# Mutating a minibinder against the putative oxidoreductase MSMEI_2347

The target was the putative oxidoreductase MSMEI_2347 from Lactobacillales, possibly a single domain of it.

Target sequence: MFPETRHFSAGVVHQINDLVQTQQVVEDGLEVGYRLVDTAQVYGNEQAVGDAIKHSNIPREDIFVTSKIWVDDYGYDATLKAFDETMKKLQLDYLDLYLIHKPYNDYYGTWRAMERLYKEGRMRQQLLERTSS

Starting binder: MLSEIERLAIAILASIASDYIITAVIRIVSSDEDSATIDAIVVDRDGRRYRRRLELRGDEYTLTVERLN

Co-folded model of the target and the binder:
């Protein structure tokens, strides 16, 4: 999702509030025993999620982290680049699950990139593909 | 490591989240070979928090939502 313009009366302030809320929710959830965290590239808050995980002091292997690639970065090479940016923002060495956010556009190249990331150990579990009928 | 049904439940919860949801913290309440129940605290772009419970069995699910603030 692109940042909103000043039509939201305080676009920059609104985005800062989103990041603060994100970090607080994730920290609170981890404190009370939640261990799976979901975010996405398009949410614009992966850095805040990463900060929350680091502040928790919970071992990385005990937290399951999911993110998602947005349609603008579908394609083999674009997905690999977007994944690297996601991992930089999250401050993680691997992701537990990486999802194709929407079933639009040509996501075949994106799926091939995700298979590579899985084989390289940078993604620990593959996307569970749709149930048939 | 999560089972296939647990991953499916998480993926369904994520797909129901519109562009309006900006993060979730999730836990597995229970699961077996063909069902899973997950509990989540989700946040929208306005800072509203919701408890979502998704109960998946086979190819059907139910979603319960409660606003927290």
């Amino acid at each position: 999702m692109f940042p909103e313009t000043r039509h939201f009366s305080a676009g920059v302030v609104h985005q800062i509030n989103d990041l603060v809320q994100t970090q607080q929710v994730v920290e609170d959830g981890l404190e009370v025993g939640y261990r799976l965290v979901d975010t996405a590239q398009v949410y614009g808050n992966e850095q805040a999620v990463g900060d929350a995980i680091k502040h928790s002091n919970i071992p990385r292997e005990d937290i399951f982290v999911t993110s998602k690639i947005w349609v603008d970065d579908y394609g083999y090479d674009a997905t690999l680049k977007a994944f690297d940016e996601t991992m930089k923002k999250l401050q993680l060495d691997y992701l537990d699950l990486y999802l194709i956010h929407k079933p639009y556009n040509d996501y075949y190249g994106t799926w091939r990139a995700m298979e590579r990331l899985y084989k390289e150990g940078r993604m620990r579990q593959q996307l569970l593909e749709r149930t048939s009928s | 490591m999560l089972s296939e049904i647990e991953r499916l439940a998480i993926a369904i919860l994520a797909s129901i989240a519109s562009d309006y949801i900006i993060t979730a913290v999730i836990r597995i309440v229970s699961s077996d070979e063909d069902s899973a129940t997950i509990d989540a605290i989700v946040v929208d772009r306005d800072g509203r928090r919701y408890r979502r419970r998704l109960e998946l069995r086979g190819d059907e699910y139910t979603l319960t939502v409660e606003r927290l603030n």

All structures here were modeled, and the effects on binding are estimates that no experiment has tested.

## Round 1: R49V

R49, in the binder's third strand, lay against target V25. Replacing it with valine left predicted binding about the same, and the starting design remained the parent.

The valine still reached target V25, but the pose shifted. New contacts, including a hydrogen bond from binder T23 to target N45, may have offset the loss of one from binder D39 to target Y34.

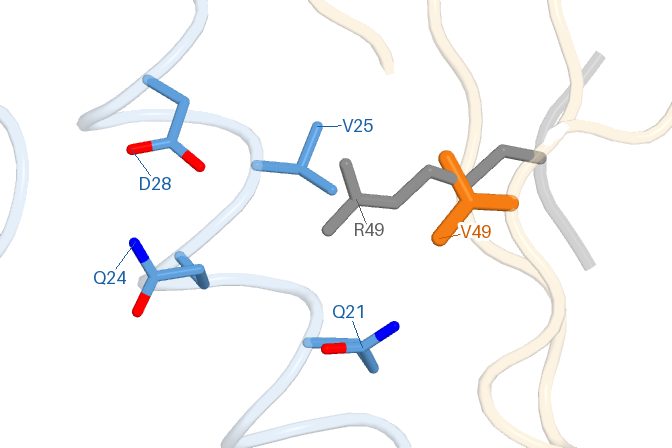
R49V beside target Q21, Q24, V25 and D28, with the old side chain in gray, the new one in orange and target residues in blue. The close-ups each come from a single predicted structure, whose polar contacts are dashed; the text follows the consensus of the predictions, so the two can differ.

## Round 2: V43F

Binder V43, in the second strand, also touched target V25. Phenylalanine here was expected to make little difference to affinity and was not kept.

The ring extended to Q21 and T22 on the same target helix. This surface apparently had room for a larger group but offered little reward for covering it.

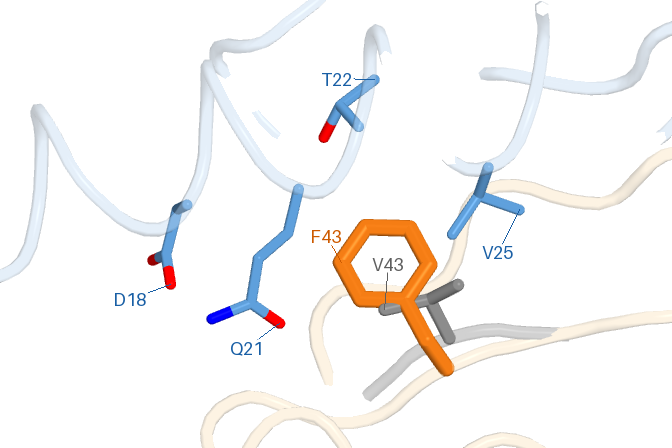
V43F with target D18, Q21, T22 and V25.

## Round 3: A14S

A14, on the binder's helix, only grazed target D38, K68 and L99. The serine variant was predicted to bind more tightly and became the parent.

S14 hydrogen-bonded to target D38 and rested against K68. A small hydroxyl probably suited these charged neighbors better than a methyl group. Elsewhere, binder R7 gained contact with target L97 and a hydrogen bond to the Q126 backbone.

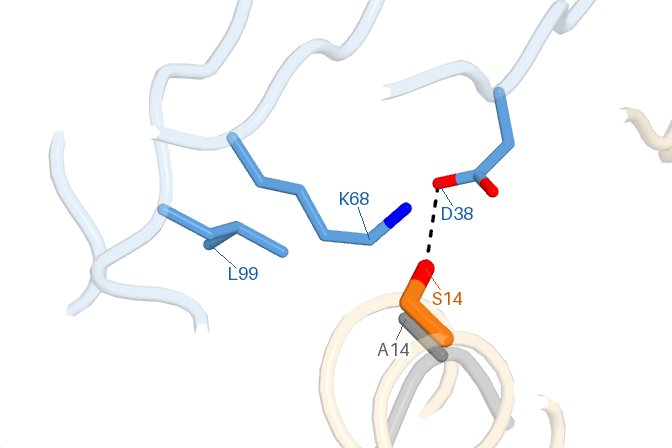
A14S with target D38, K68 and L99.

## Round 4: I28P

I28, in the binder's first strand, leaned on target L36. Proline was expected to reduce affinity, so the parent stood.

P28 had no stable contact with the target, and binder R7 lost target L97 and Q126. Proline lacks a backbone NH and fits poorly in most strands, so it may have distorted this one as well as removing a hydrophobic contact.

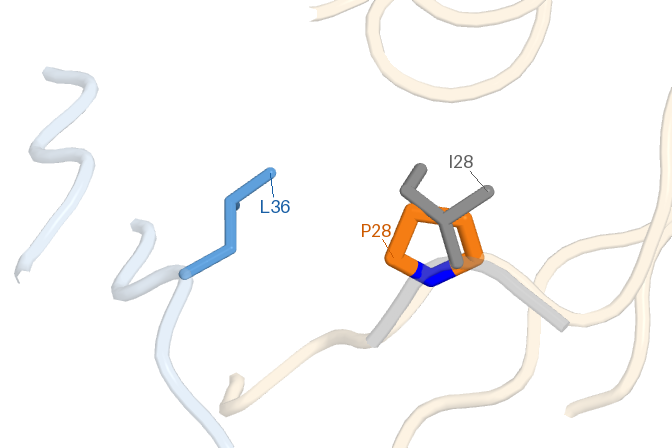
I28P beside target L36.

## Round 5: L2F

Near the binder's N-terminus, L2 sat against target F64. With phenylalanine there, the design was predicted to bind more weakly and was set aside.

The ring reached both F64 and L36 on the target, but binder R7 lost target L97, and binder S14 no longer rested on target K68. The extra bulk may have nudged the helix out of place.

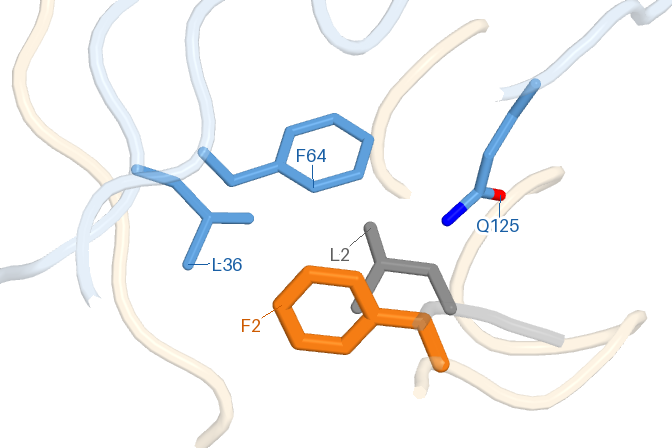
L2F with target L36, F64 and Q125.

## Round 6: I26V

Binder I26, in the first strand, met target L36 through both its side chain and a backbone-to-backbone hydrogen bond. Shortening it to valine was expected to reduce affinity, and isoleucine stayed.

V26 preserved both interactions, although binder R7 again lost target L97. The local contacts did not explain the result.

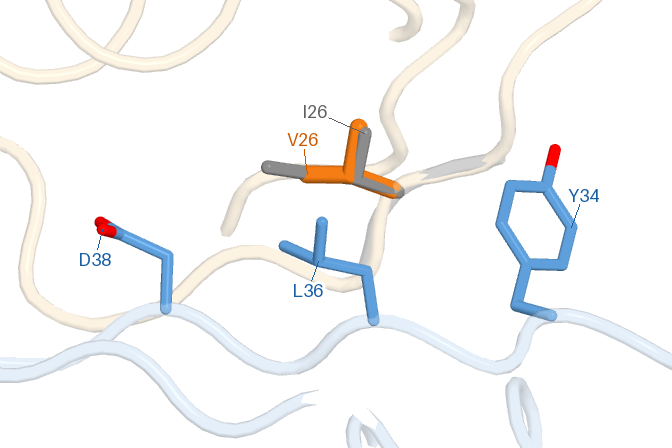
I26V with target Y34, L36 and D38.

## Round 7: I41W

I41, in the binder's second strand, rested on target Y34. The tryptophan variant was predicted to bind much more weakly and was dropped.

It could not be placed on the target with confidence, so its contacts were unknown. The large indole may simply not have fitted beside target Y34.

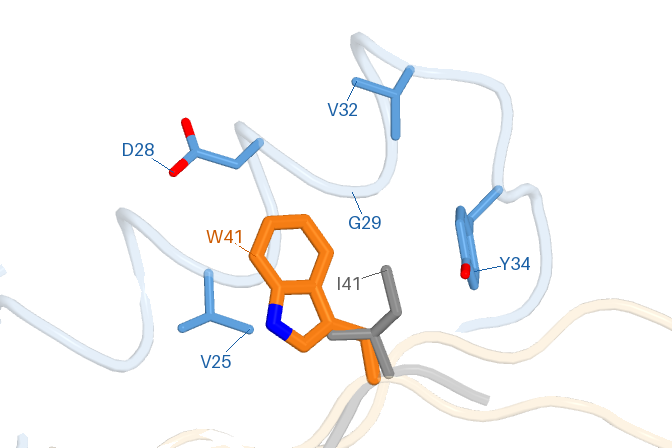
I41W with target V25, D28, G29, V32 and Y34.

## Round 8: E4M

E4, early in the binder's helix, touched L128 and R130 near the target's C-terminus. Methionine was expected to reduce affinity and was not adopted.

M4 merely brushed target L127. A glutamate may have been the better neighbor for the positively charged target R130, although no salt bridge had been seen between them.

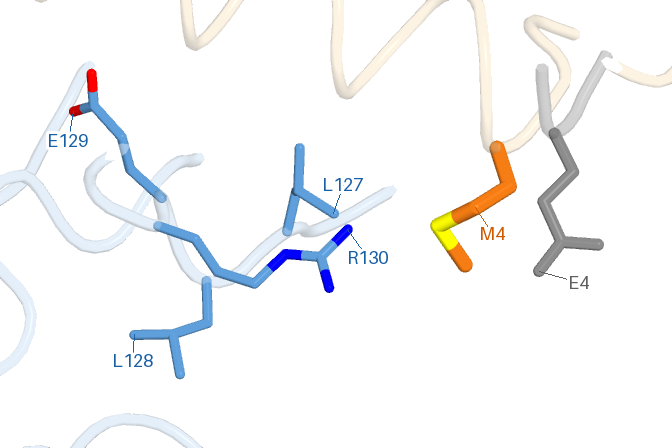
E4M with target L127, L128, E129 and R130.

## Round 9: R7L+I26A

On the binder's helix, R7 contacted target L97 and Q125 and hydrogen-bonded to Q125 and the Q126 backbone. Binder I26 held target L36 by backbone and side chain. The double mutant was predicted to bind much more tightly, and both mutations passed into the parent.

L7 lay against target F64 and Q125. A26 still touched target L36, and its backbone now paired with both R35 and L36. Binder I10 also reached target F64, and binder S14 hydrogen-bonded to target K68. Leucine plausibly suited the hydrophobic surface around F64, while alanine may have let the strands draw closer. Because they arrived together, neither could be given the credit.

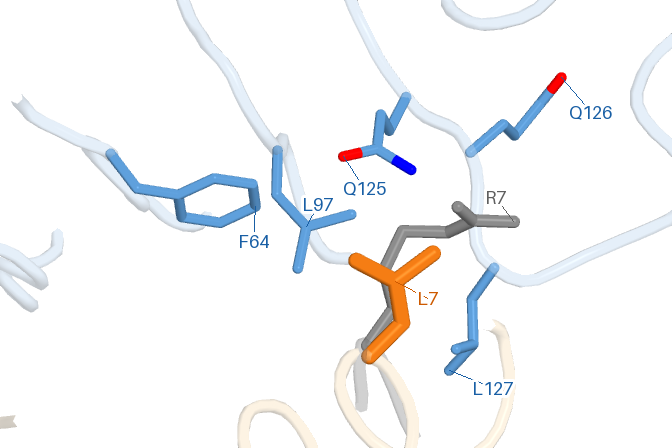
R7L with target F64, L97, Q125, Q126 and L127.

## Round 10: V25W

Binder V25, in the first strand, nestled against target V26 and Y34. Tryptophan was expected to reduce affinity sharply, and the parent was retained.

No reliable pose emerged. Valine favors strands and is compact enough to fit between a target helix and strand, where tryptophan was probably too large.

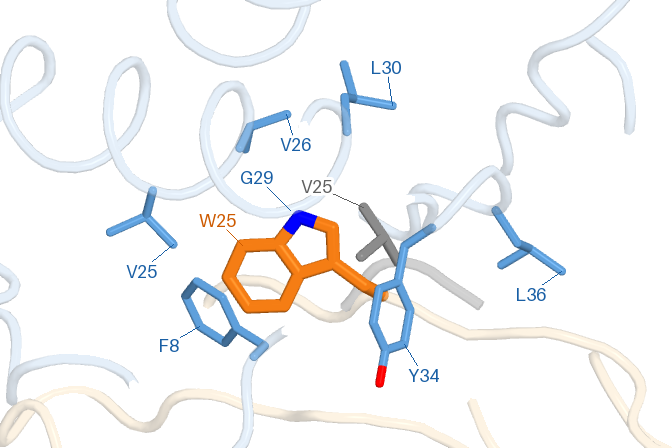
V25W with target F8, V25, V26, G29, L30, Y34 and L36.

## Round 11: T64E

T64, in the binder's fourth strand, had no lasting contact with the target. Predicted affinity was essentially unchanged by glutamate, which was not carried forward.

E64 made no steady contact either, so the added charge was probably too far from the interface to matter.

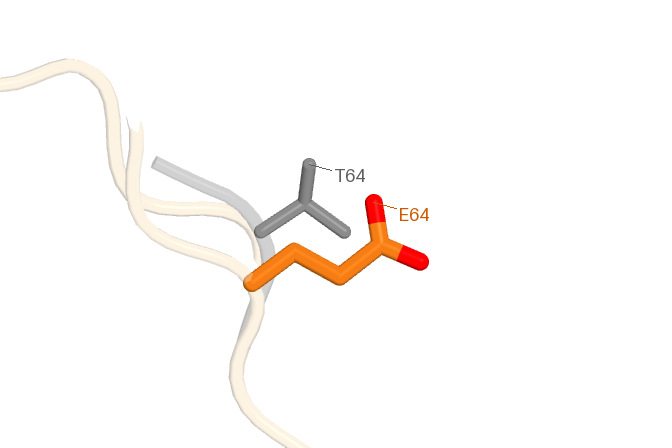
T64E, with no target residue near enough to be drawn.

## Round 12: M1P+L7R

Binder M1 touched target Q125, and binder L7 touched target F64 and Q125. Introducing proline and restoring arginine gave a design predicted to bind more weakly. Neither mutation was kept.

P1 made no steady contact, and the backbone of binder L2 lost its hydrogen bond to target Q125. R7 hydrogen-bonded to that glutamine but gave up target F64. The result was consistent with a preference for leucine at binder position 7, though the proline could equally have been responsible.

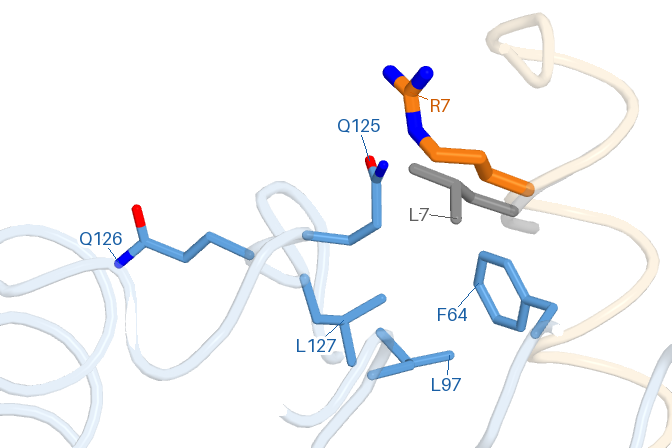
L7R with target F64, L97, Q125, Q126 and L127.

## Round 13: A24S

A24, in the binder's first strand, formed a backbone-to-backbone hydrogen bond with target D38. Serine was expected to enhance affinity, and this variant became the parent.

S24 kept the same bond, while the backbone of binder R45 lost one to target H14. A hydroxyl might be more at home near an aspartate, but no new contact accounted for the gain.

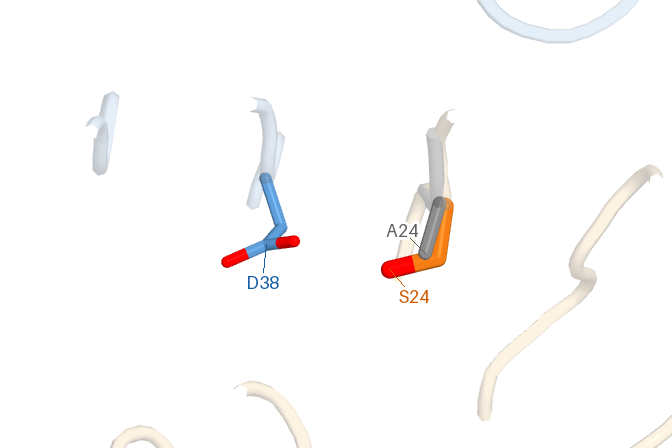
A24S beside target D38.

## Round 14: V25H+R45K

Binder V25 contacted target V26, G29 and Y34. R45, in a binder loop, lay against target H14 and D18 and formed a salt bridge with D18. Together the mutations were predicted to make the design bind far more weakly, and both were discarded.

The model gave no trustworthy pose. Lysine preserved the positive charge, whereas histidine put a polar ring in a mostly hydrophobic site. That and the earlier V25W result made histidine the likelier cause, though the two were not tested separately.

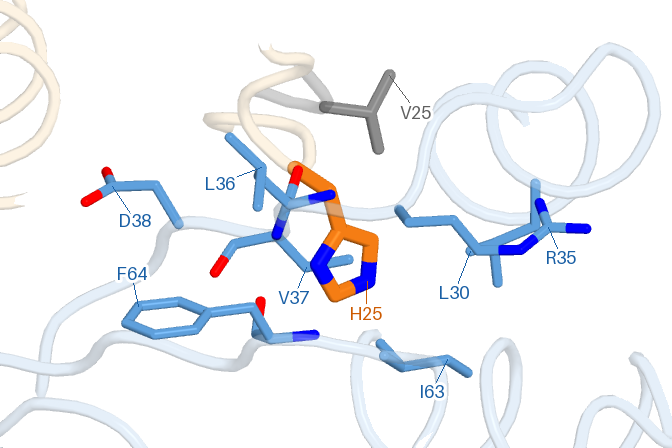
V25H, with the variant laid onto the earlier design's pose, shown with target L30, R35, L36, V37, D38, I63 and F64.

## Round 15: R27E

R27, in the binder's first strand, lay along target Y34. Reversing its charge was expected to reduce affinity, so arginine remained.

E27 still touched target Y34, leaving no obvious explanation in the contacts. Arginine's longer, positively charged side chain may be the better partner for an aromatic ring.

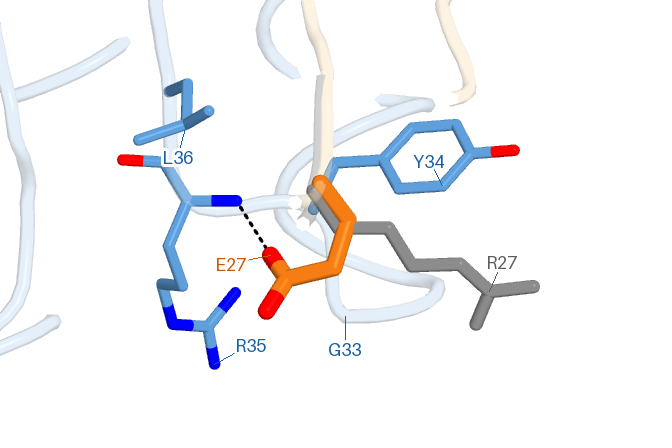
R27E with target G33, Y34, R35 and L36.

## Round 16: R49V

In the current parent, binder R49 touched target V25 and formed a salt bridge with target D28. This time the valine variant was predicted to bind more tightly, and it became the parent.

V49 only skimmed target Q21, and binder R45 lost its salt bridge to target D18. However, the backbone of binder S18 gained hydrogen bonds to target Y43 and H101, and binder D19 formed a salt bridge with target K102. Releasing the arginine may have let this distant loop settle against the target. The contrast with round 1 showed that a mutation's predicted effect can depend on its parent.

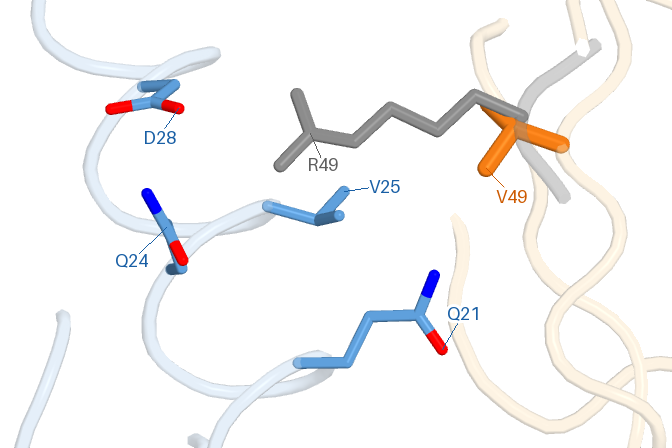
R49V with target Q21, Q24, V25 and D28.

## Round 17: A26W

Binder A26 touched target L36 and paired with the backbone of R35 and L36. Tryptophan was expected to reduce affinity and was rejected.

W26 kept those interactions and also reached target D38. Yet binder S14 lost its hydrogen bond to target K68, and the binder S18 backbone lost those to target Y43 and H101. The ring may have propped the helix and following loop away from the target.

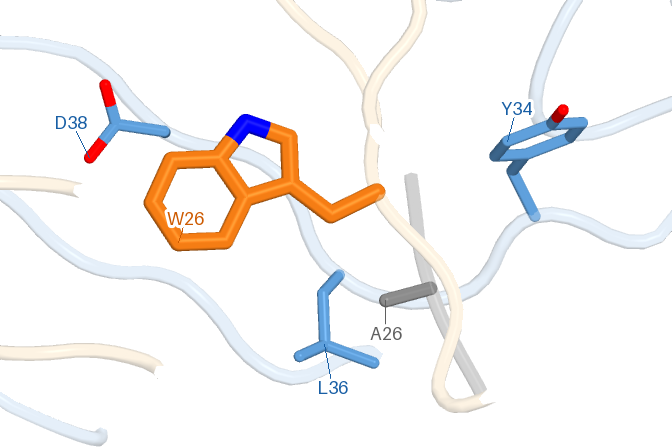
A26W with target Y34, L36 and D38.

## Round 18: A40I

A40, in the binder's second strand, made only glancing contact with target Y34. The isoleucine variant was predicted to bind much more weakly, leaving the parent in place.

I40 had no steady target contact, but the helix's contacts were rearranged. Binder L7 traded target F64 for L97, binder I10 lost target L36, and binder S14 lost its hydrogen bond to target K68. The larger side chain may have crowded the binder's own core and displaced the helix.

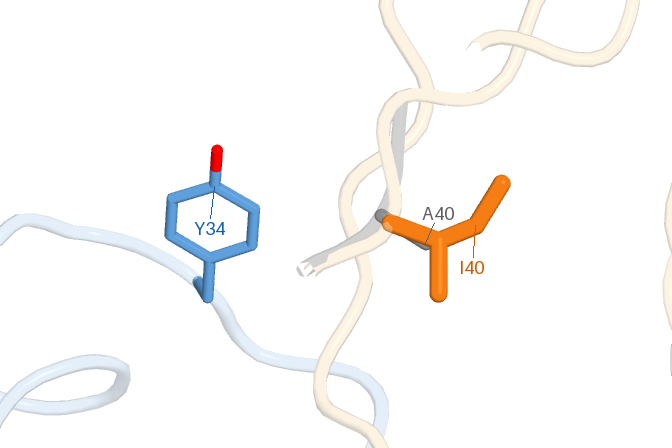
A40I beside target Y34.

## What the predictions favor for this target

The best design, from round 16, carried R7L+A14S+A24S+I26A+R49V. It was predicted to bind much more tightly than the starting binder, with a confidently modeled interface.

Final binder: MLSEIELLAIAILSSIASDYIITSVARIVSSDEDSATIDAIVVDRDGRVYRRRLELRGDEYTLTVERLN

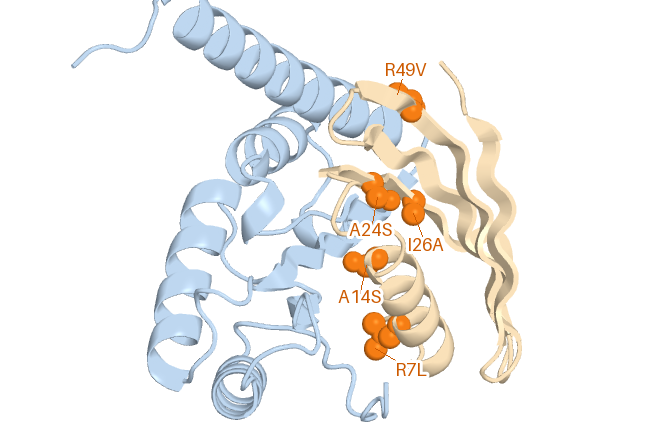
The final complex, with the target in pale blue, the binder in pale orange and side chains that differ from the start as orange spheres.

The predictions favor a binder strand that pairs with the target backbone at R35, L36 and D38. Along it, they favor serine at binder position 24, a compact valine at 25, arginine at 27 and isoleucine at 28. Alanine served at 26, though it was only introduced alongside R7L.

Around this strand, aliphatic side chains suit the target's hydrophobic surfaces: binder L2, L7 and I10 over target F64 and L36, and binder I41 on target Y34. The polar region calls for polar partners, with binder S14 bonding to target D38 and K68, binder S18 to target Y43 and H101, and binder D19 to target K102. Glutamate was preferred to methionine at binder position 4, and valine at 49 helped only in the later parent.

The models argue against large aromatics at binder positions 2, 25, 26 and 41, proline at 28, glutamate at 27 and added bulk at 40. Extra local contact was not worth having when the binder's helix or loop lost contacts elsewhere.